The target is a DNA-binding protein from Chromobacterium, possibly a single domain of it: MTYPTKCQYTVRPTLSTDEFAKAVGLRSPSIRKSYSRKGHALGIQPIKLPNGKLRWPLDKIEQLLTGAQQ

The starting binder was an antibody Fv, numbered sequentially along each chain: VH: QVQLVESGGGLIQPGGSLRLSCAASGFPIRNLAMSWVRQAPGKGLEWVSVISHDGSTQYADSVKGRFTISRDNSKNTLYLQMNSLRAEDTAVYYCARDLPGRPALRYWGQGTLVTVSS VL: QSALTQPPSASGSPGQSVTISCTGTSSDIGGSNSVSWYQQHPGKAPKLMIYEVSYRPSGVPDRFSGSKSGNTASLTVSGLQAEDEADYYCSSGASGTYVLVFGGGTKLTVL

The two are predicted to dock like this:
């Protein structure tokens, strides 16, 4: 059986840096500074888009916030 | 595990007041939007109110001026103060937590029944 | 005004597919990606099945899918099972806010 040709891949939902910062109670510049220095913020690695904007995986942020799946 | 447990429902006469509580565990309520949603017996879902991480609030037109949403971050508890109650406020009241950054109610409590009847 | 319109009922046989529609305005549906779907069994709290038009939260089977076209969002339930018999509600959020509006609900019957 070959891989399905329909869109079976779920595009991973992501947040902007501003949305991530709001969810975790930080300021956006603090998130960006952590990324610049460490490649991540709060242990979460973003996806960097071709236009330079960062996208933060929602599932990882949810796991962080709930503590249930860390 | 995330848990939301509502309490404070009951039978009350029109014009009365009740305060609903929603005890949250498994996440701190400070960082996320929390909502109240109600459902009259045999009817659909009706959004009532939300409080955002920054403390800003919004209300359905049907409850503005009568209901107040609030939270106590030290007790990890959401509240709904309901004043000037009317028969049409009779419903099961759910508290719910949004996904981060999205107006989508990921976790719900079991609900608490409010009956407004003379 | 700003109510979302759903058919009051839908039905299908086990193993079939059923699509439930949710029609709003351009501000509710057409121009918004903040569309969600909830399943509610009798006496139970609603459960989030789909958010942001087409994403499933963890624990929701892949036979539940969502889409939109114009001002109509759709929930498709494939491979119908008896436990899919429930009420289904769509919702929409205003852009940049957590204010929600719900559809009137659809009772799905599995024949």
């Amino acid at each position: 059986m070959t891989y399905p040709t329909k869109c079976q891949y779920t595009v991973r939902p992501t947040l902007s840096t501003d949305e991530f910062a709001k969810a975790v109670g930080l300021r956006s510049p603090s998130i960006r500074k952590s990324y610049s220095r460490k490649g991540h913020a709060l242990g979460i690695q973003p996806i960097k888009l071709p236009n330079g904007k960062l996208r933060w995986p929602l599932d990882k942020i949810e796991q962080l916030l709930t503590g249930a799946q860390q | 595990q995330v848990q939301l447990v509502e309490s404070g429902g009951g039978l009350i006469q029109p014009g009365g007041s009740l305060r609903l509580s929603c005890a949250a565990s498994g996440f701190p309520i400070r960082n996320l939007a929390m909502s109240w949603v109600r459902q009259a017996p045999g009817k659909g879902l009706e959004w009532v109110s939300v409080i955002s991480h920054d403390g800003s609030t919004q209300y359905a037109d049907s409850v503005k001026g009568r209901f107040t949403i609030s939270r106590d971050n030290s007790k990890n508890t959401l509240y709904l103060q309901m004043n000037s109650l009317r028969a049409e406020d009779t419903a099961v009241y759910y508290c719910a937590r949004d996904l981060p950054g999205r107006p989508a109610l990921r976790y719900w409590g079991q609900g608490t029944l409010v009956t407004v009847s003379s | 005004q700003s109510a979302l319109t759903q058919p009051p009922s839908a039905s299908g046989s086990p193993g079939q597919s059923v699509t439930i529609s949710c029609t709003g305005t351009s501000s509710d549906i057409g121009g918004s990606n903040s569309v969600s779907w909830y399943q509610q069994h009798p006496g139970k709290a609603p459960k989030l099945m789909i958010y942001e038009v087409s994403y499933r939260p963890s624990g929701v089977p892949d036979r539940f899918s969502g889409s939109k076209s114009g001002n109509t969002a759709s929930l498709t339930v494939s491979g119908l099972q008896a436990e899919d018999e429930a009420d289904y509600y769509c919702s929409s959020g205003a852009s940049g806010t957590y204010v929600l509006v719900f559809g009137g609900g659809t009772k799905l019957t599995v024949l």

The target site included the loop from V11 to L15, helical residues T10, E19, K22, A23, L58, I61, E62, L65 and T66, and strand residue R55. All structures and outcomes here were computed, and none was confirmed by experiment.

## Trial 1: heavy R97N

Heavy R97N left predicted binding unchanged. The CDR-H3 arginine lost its salt bridge to target E62, but heavy R106 formed one instead, which may have compensated. The starting design remained the current lead.

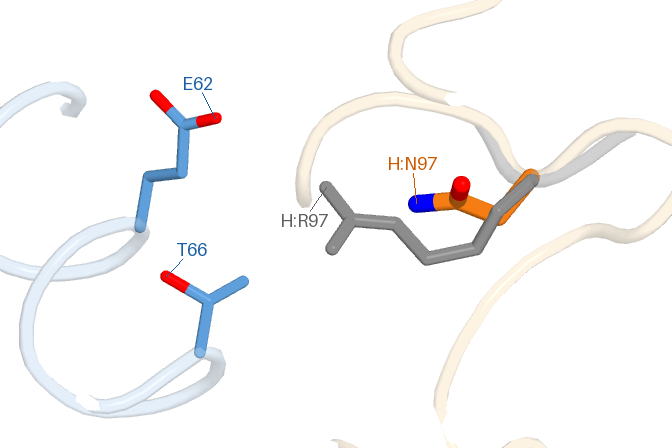
Heavy R97N beside target E62 and T66, with the old side chain gray, the new one orange and target residues blue. These views use one predicted model apiece and draw its polar contacts as dashes; only those that persist from model to model count as bonds in the text.

## Trial 2: heavy N31S + L99P + R102K

Heavy N31S + L99P + R102K reduced predicted binding. Heavy N31 had packed against target A23 and V24, heavy L99 had grazed target L58 and E62, and heavy R102 had bonded to target T14 and E19. The variant had no reliable pose, and no single replacement could be blamed.

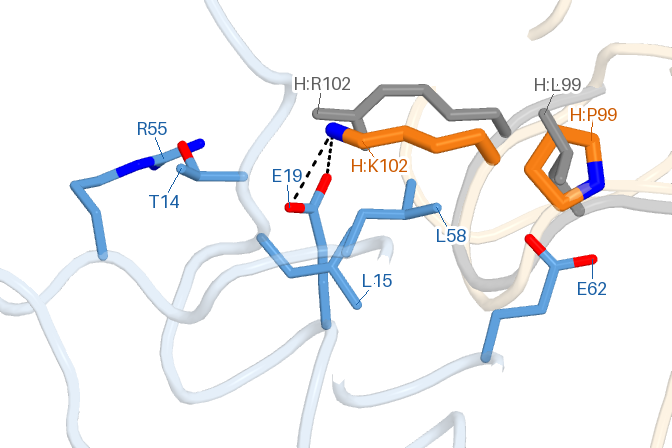
Heavy R102K and L99P with target T14, E19, R55, L58 and E62.

## Trial 3: light Y55R

With light Y55R, predicted binding was greatly reduced. The CDR-L2 tyrosine had rested on target T10, V11 and P13. Flexible, charged arginine may have been a poor substitute for that ring, but the pose was too uncertain to show why.

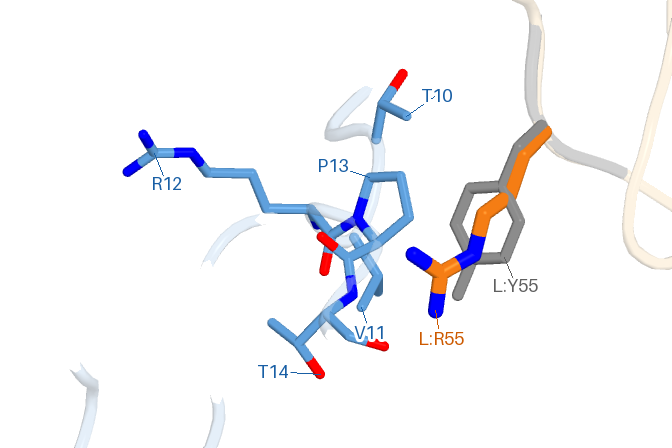
Light Y55R, laid onto the earlier pose, with target T10 through T14.

## Trial 4: light Y55W

Light Y55W improved predicted binding and became the current lead. Tryptophan hydrogen-bonded to target T10 and covered V11, R12 and P13, suggesting that a broad ring suited this loop. Heavy P100 and light Y51 also gained packing against target L58, although heavy R102 lost its salt bridge to target E19.

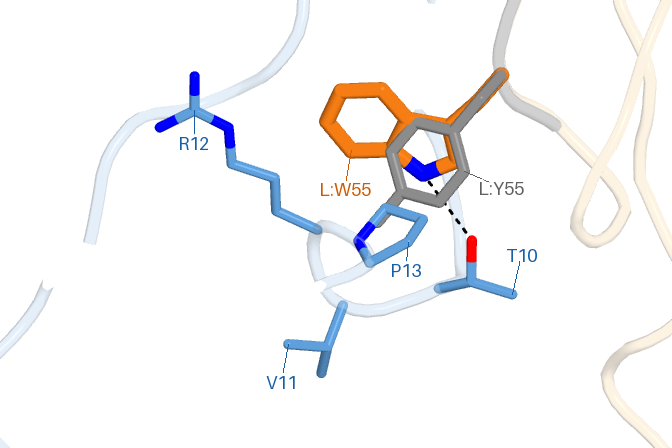
Light Y55W with target T10 through P13, the old binder laid onto the new pose.

## Trial 5: heavy L32F + D98N + light W55Y

Heavy L32F + D98N + light W55Y improved predicted binding, and all three were carried forward. The pose shifted. In CDR-H1, heavy L32 had touched target A23, whereas phenylalanine lay against target L65 and T66. Heavy F27 also reached target T66, and heavy N31 hydrogen-bonded to the target L65 backbone.

Heavy 98 made no stable contact before or after, and the restored light tyrosine kept only target R12 and P13. Better packing around target L65 was a plausible cause, but the replacements were not tested separately.

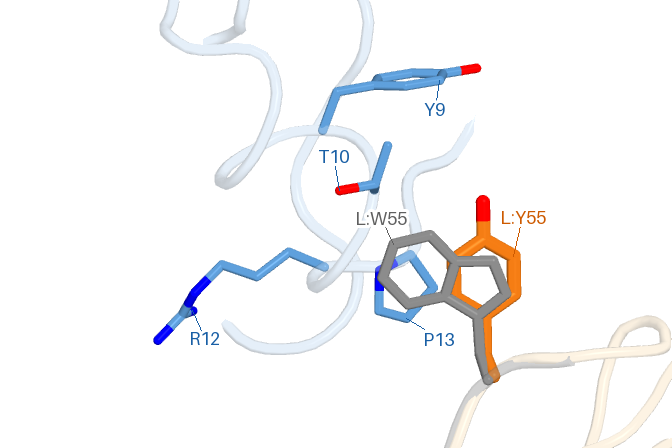
Light W55Y with target Y9, T10, R12 and P13, the old binder laid onto the new pose.

## Trial 6: light Y55N

Predicted binding was sharply reduced by light Y55N. Tyrosine had covered target R12 and P13, while the small, polar asparagine held no lasting contact. This lead apparently depended on that packing.

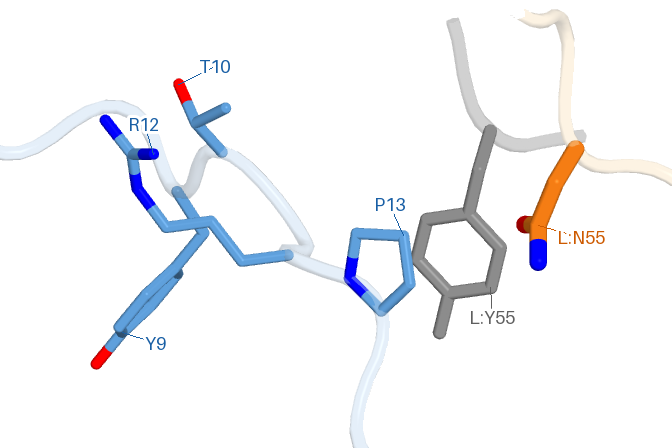
Light Y55N with target Y9, T10, R12 and P13.

## Trial 7: heavy G101M

Heavy G101M improved predicted binding and joined the current lead. Glycine, lacking a side chain, had made no consistent contact from this CDR-H3 position. Methionine reached target L15, E19, K22 and A23, and neighbouring heavy P100 gained target L58. A flexible, nonpolar chain probably suited this patch because it could lie against leucine, alanine and the hydrocarbon stems of the charged residues.

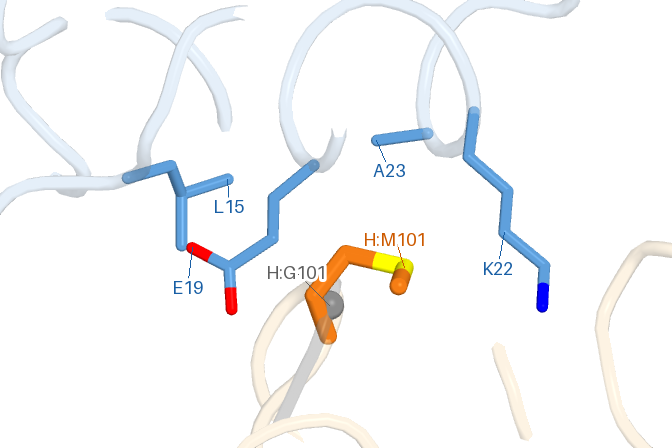
Heavy G101M with target L15, E19, K22 and A23.

## Trial 8: heavy R102S

Heavy R102S reduced predicted binding. In the current lead, arginine hydrogen-bonded to the target T14 backbone and formed a salt bridge with E19. Serine kept neither, which apparently outweighed removing a positive charge near target R55.

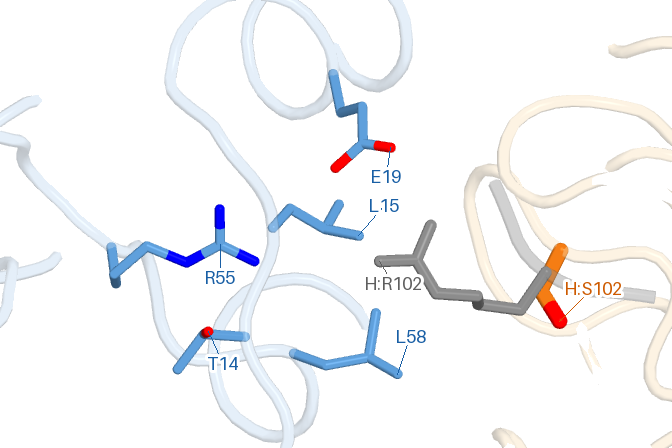
Heavy R102S with target T14, L15, E19, R55 and L58.

## Trial 9: light Y55N

Tried on the current lead, light Y55N left predicted binding unchanged. Tyrosine had covered target V11, R12 and P13, and asparagine retained only P13. The same replacement had been very costly before heavy M101 arrived, so the added CDR-H3 packing may have made the ring less necessary. Tyrosine was kept.

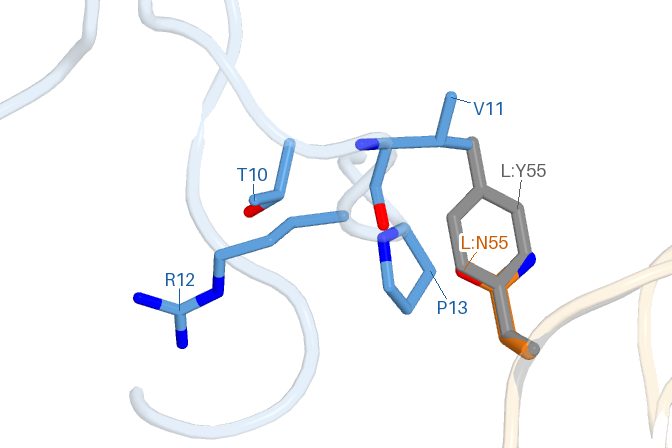
Light Y55N with target T10 through P13.

## Trial 10: heavy L99F

Predicted binding was unchanged with heavy L99F. Leucine had only brushed target L58 and E62, while phenylalanine packed against both. The contacts did not explain why this brought no gain, and leucine stayed.

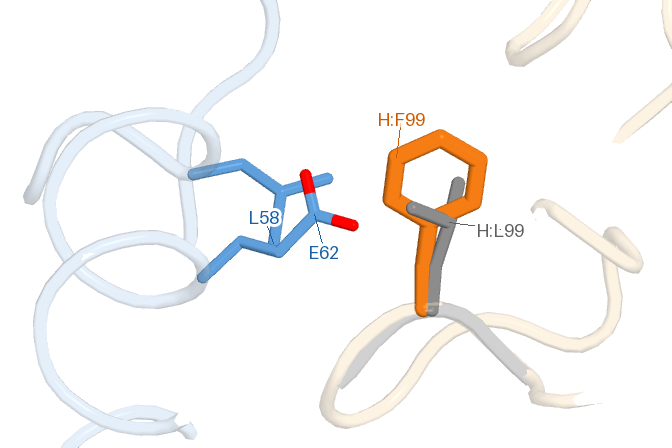
Heavy L99F with target L58 and E62.

## Trial 11: heavy R30H

Heavy R30H left predicted binding essentially unchanged. Arginine had just grazed target Q70, and histidine made no stable contact, so there was probably little to lose at this edge of CDR-H1.

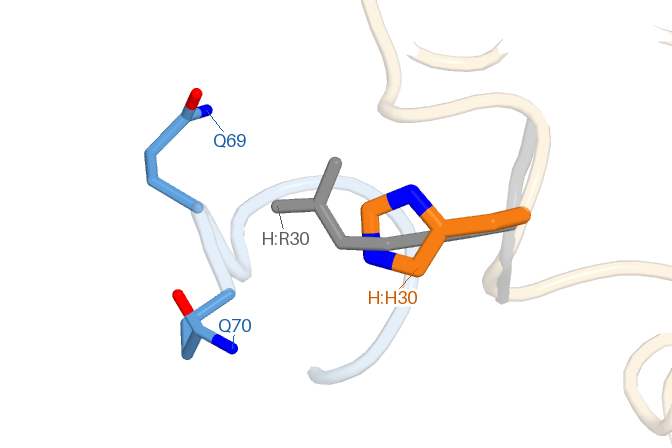
Heavy R30H with target Q69 and Q70.

## Trial 12: heavy R102Q

Heavy R102Q reduced predicted binding. Glutamine lost the bonds to target T14 and E19 and only skimmed L15 and L58. Together with the serine result, this suggested that polarity alone was insufficient and that arginine's reach and charge mattered.

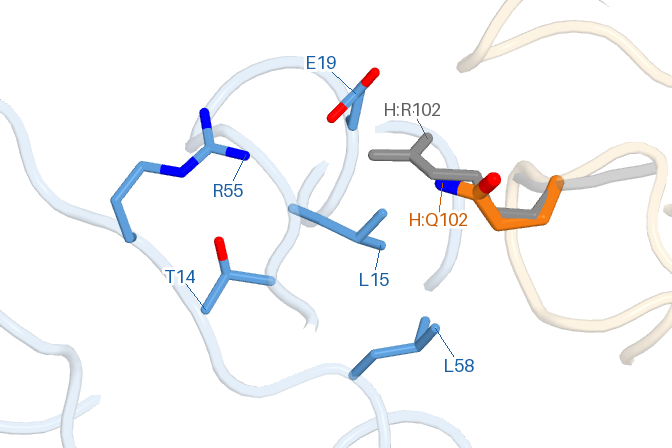
Heavy R102Q with target T14, L15, E19, R55 and L58.

## Trial 13: heavy P28I

With heavy P28I, predicted binding was unchanged. Proline had lightly touched target L65, T66, A68 and Q70, while isoleucine packed against Q69. Trading contacts near the target's C-terminus seemed to matter little.

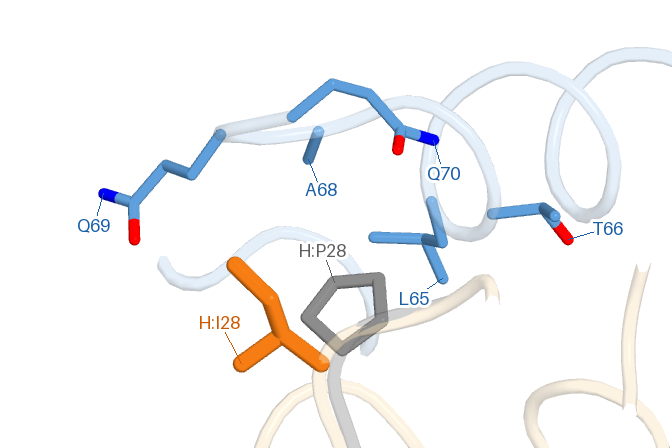
Heavy P28I with target L65, T66, A68, Q69 and Q70.

## Trial 14: heavy N31L + light Y51M + Y55L

Heavy N31L + light Y51M + Y55L greatly reduced predicted binding. The pose shifted: both light positions left target P13 for A68, and heavy 31 lost its hydrogen bond to the target L65 backbone. Heavy H53 and R97 also lost hydrogen bonds, to target K22 and T66 respectively. Removing both light-chain rings may have loosened the hold on the loop, though the three effects could not be separated.

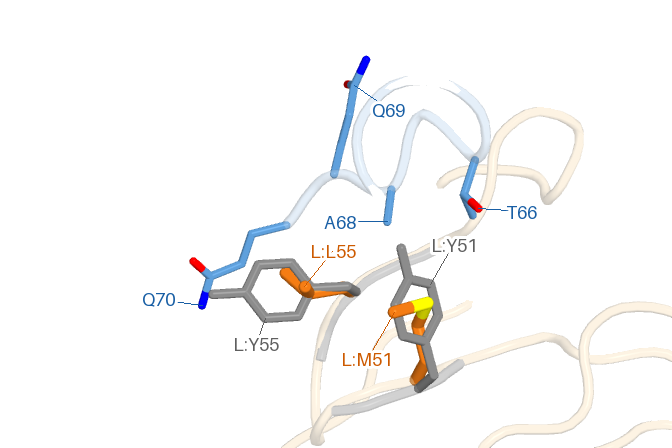
Light Y55L and Y51M with target T66, A68, Q69 and Q70, the old binder laid onto the new pose.

## Trial 15: heavy R30S + P100V + light Y55R

Predicted binding was strongly reduced by heavy R30S + P100V + light Y55R. Serine gave up a marginal contact with target Q70. Valine kept target L58, E62 and L65 but lost I61, and it lacked proline's backbone constraint. Light R55 hydrogen-bonded to the target T10 backbone and kept P13, but lost V11 and R12. Y55R had been costly alone in an earlier background, making it a suspect without clearing the others.

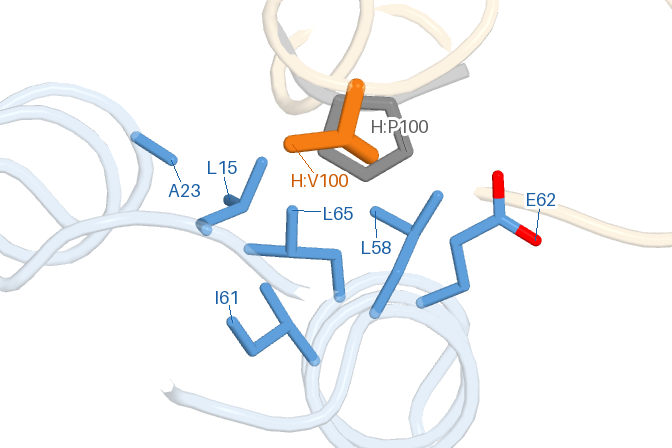
Heavy P100V with target L15, A23, L58, I61, E62 and L65.

## Trial 16: heavy F32D

Heavy F32D greatly reduced predicted binding. Phenylalanine had covered target L65 and T66, whereas aspartate hardly reached L65. Heavy N31 and H53 lost their hydrogen bonds to the target backbone, and new bonds from heavy R106 and Y107 to target E62 did not compensate. A short, charged group was probably a poor match for this nonpolar surface.

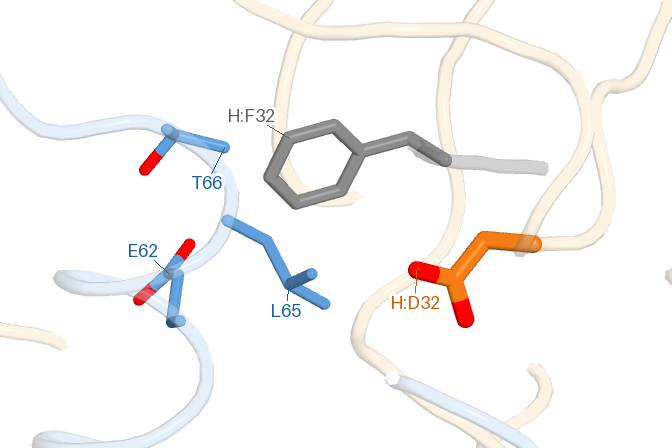
Heavy F32D with target E62, L65 and T66.

## Trial 17: heavy N31W

Heavy N31W left predicted binding unchanged. Tryptophan gave up the hydrogen bond to the target L65 backbone but packed against V24 and L65, perhaps an even exchange. Asparagine was retained.

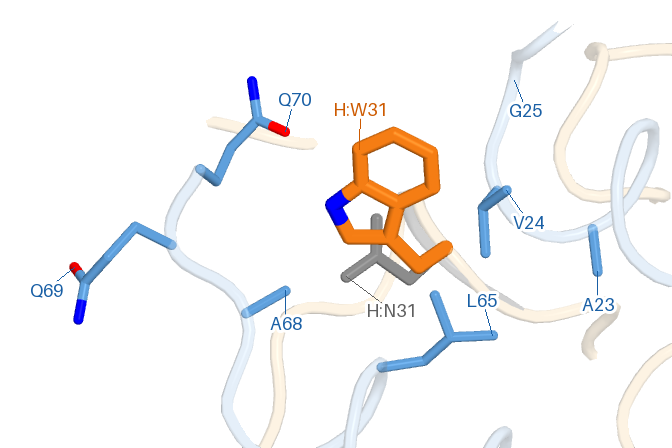
Heavy N31W with target V24, L65 and their neighbours.

## The resulting design

The best design came from trial 7 and differed from the start by heavy L32F + D98N + G101M. Its predicted binding was greatly improved, with a confidently modelled interface.

Final sequence: VH: QVQLVESGGGLIQPGGSLRLSCAASGFPIRNFAMSWVRQAPGKGLEWVSVISHDGSTQYADSVKGRFTISRDNSKNTLYLQMNSLRAEDTAVYYCARNLPMRPALRYWGQGTLVTVSS VL: QSALTQPPSASGSPGQSVTISCTGTSSDIGGSNSVSWYQQHPGKAPKLMIYEVSYRPSGVPDRFSGSKSGNTASLTVSGLQAEDEADYYCSSGASGTYVLVFGGGTKLTVL

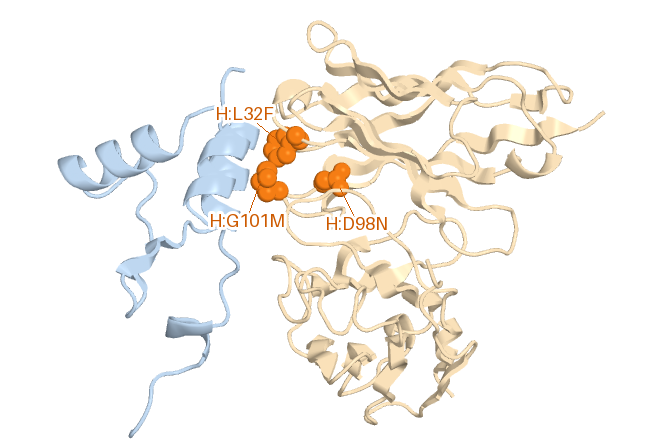
The final complex, with the target pale blue, the binder pale orange and side chains differing from the start as orange spheres.

## What the predictions favored

The predictions favored nonpolar coverage of the target's helices: an aromatic ring at heavy 32 against target L65 and T66, and methionine at heavy 101 across target L15, E19, K22 and A23. Heavy P100 sat against target L58, I61, E62 and L65, though it was never replaced alone. Arginine was preferred at heavy 102, where it reached target T14 and E19. On the light chain, a ring at 55 beside Y51 suited the target's P13 loop, although asparagine was tolerated at 55 once heavy M101 was present.

The replacements to avoid were aspartate at heavy 32, serine or glutamine at heavy 102, and arginine at light 55. Single replacements at heavy 28, 30, 31, 97 and 99 made little predicted difference, even when they added packing.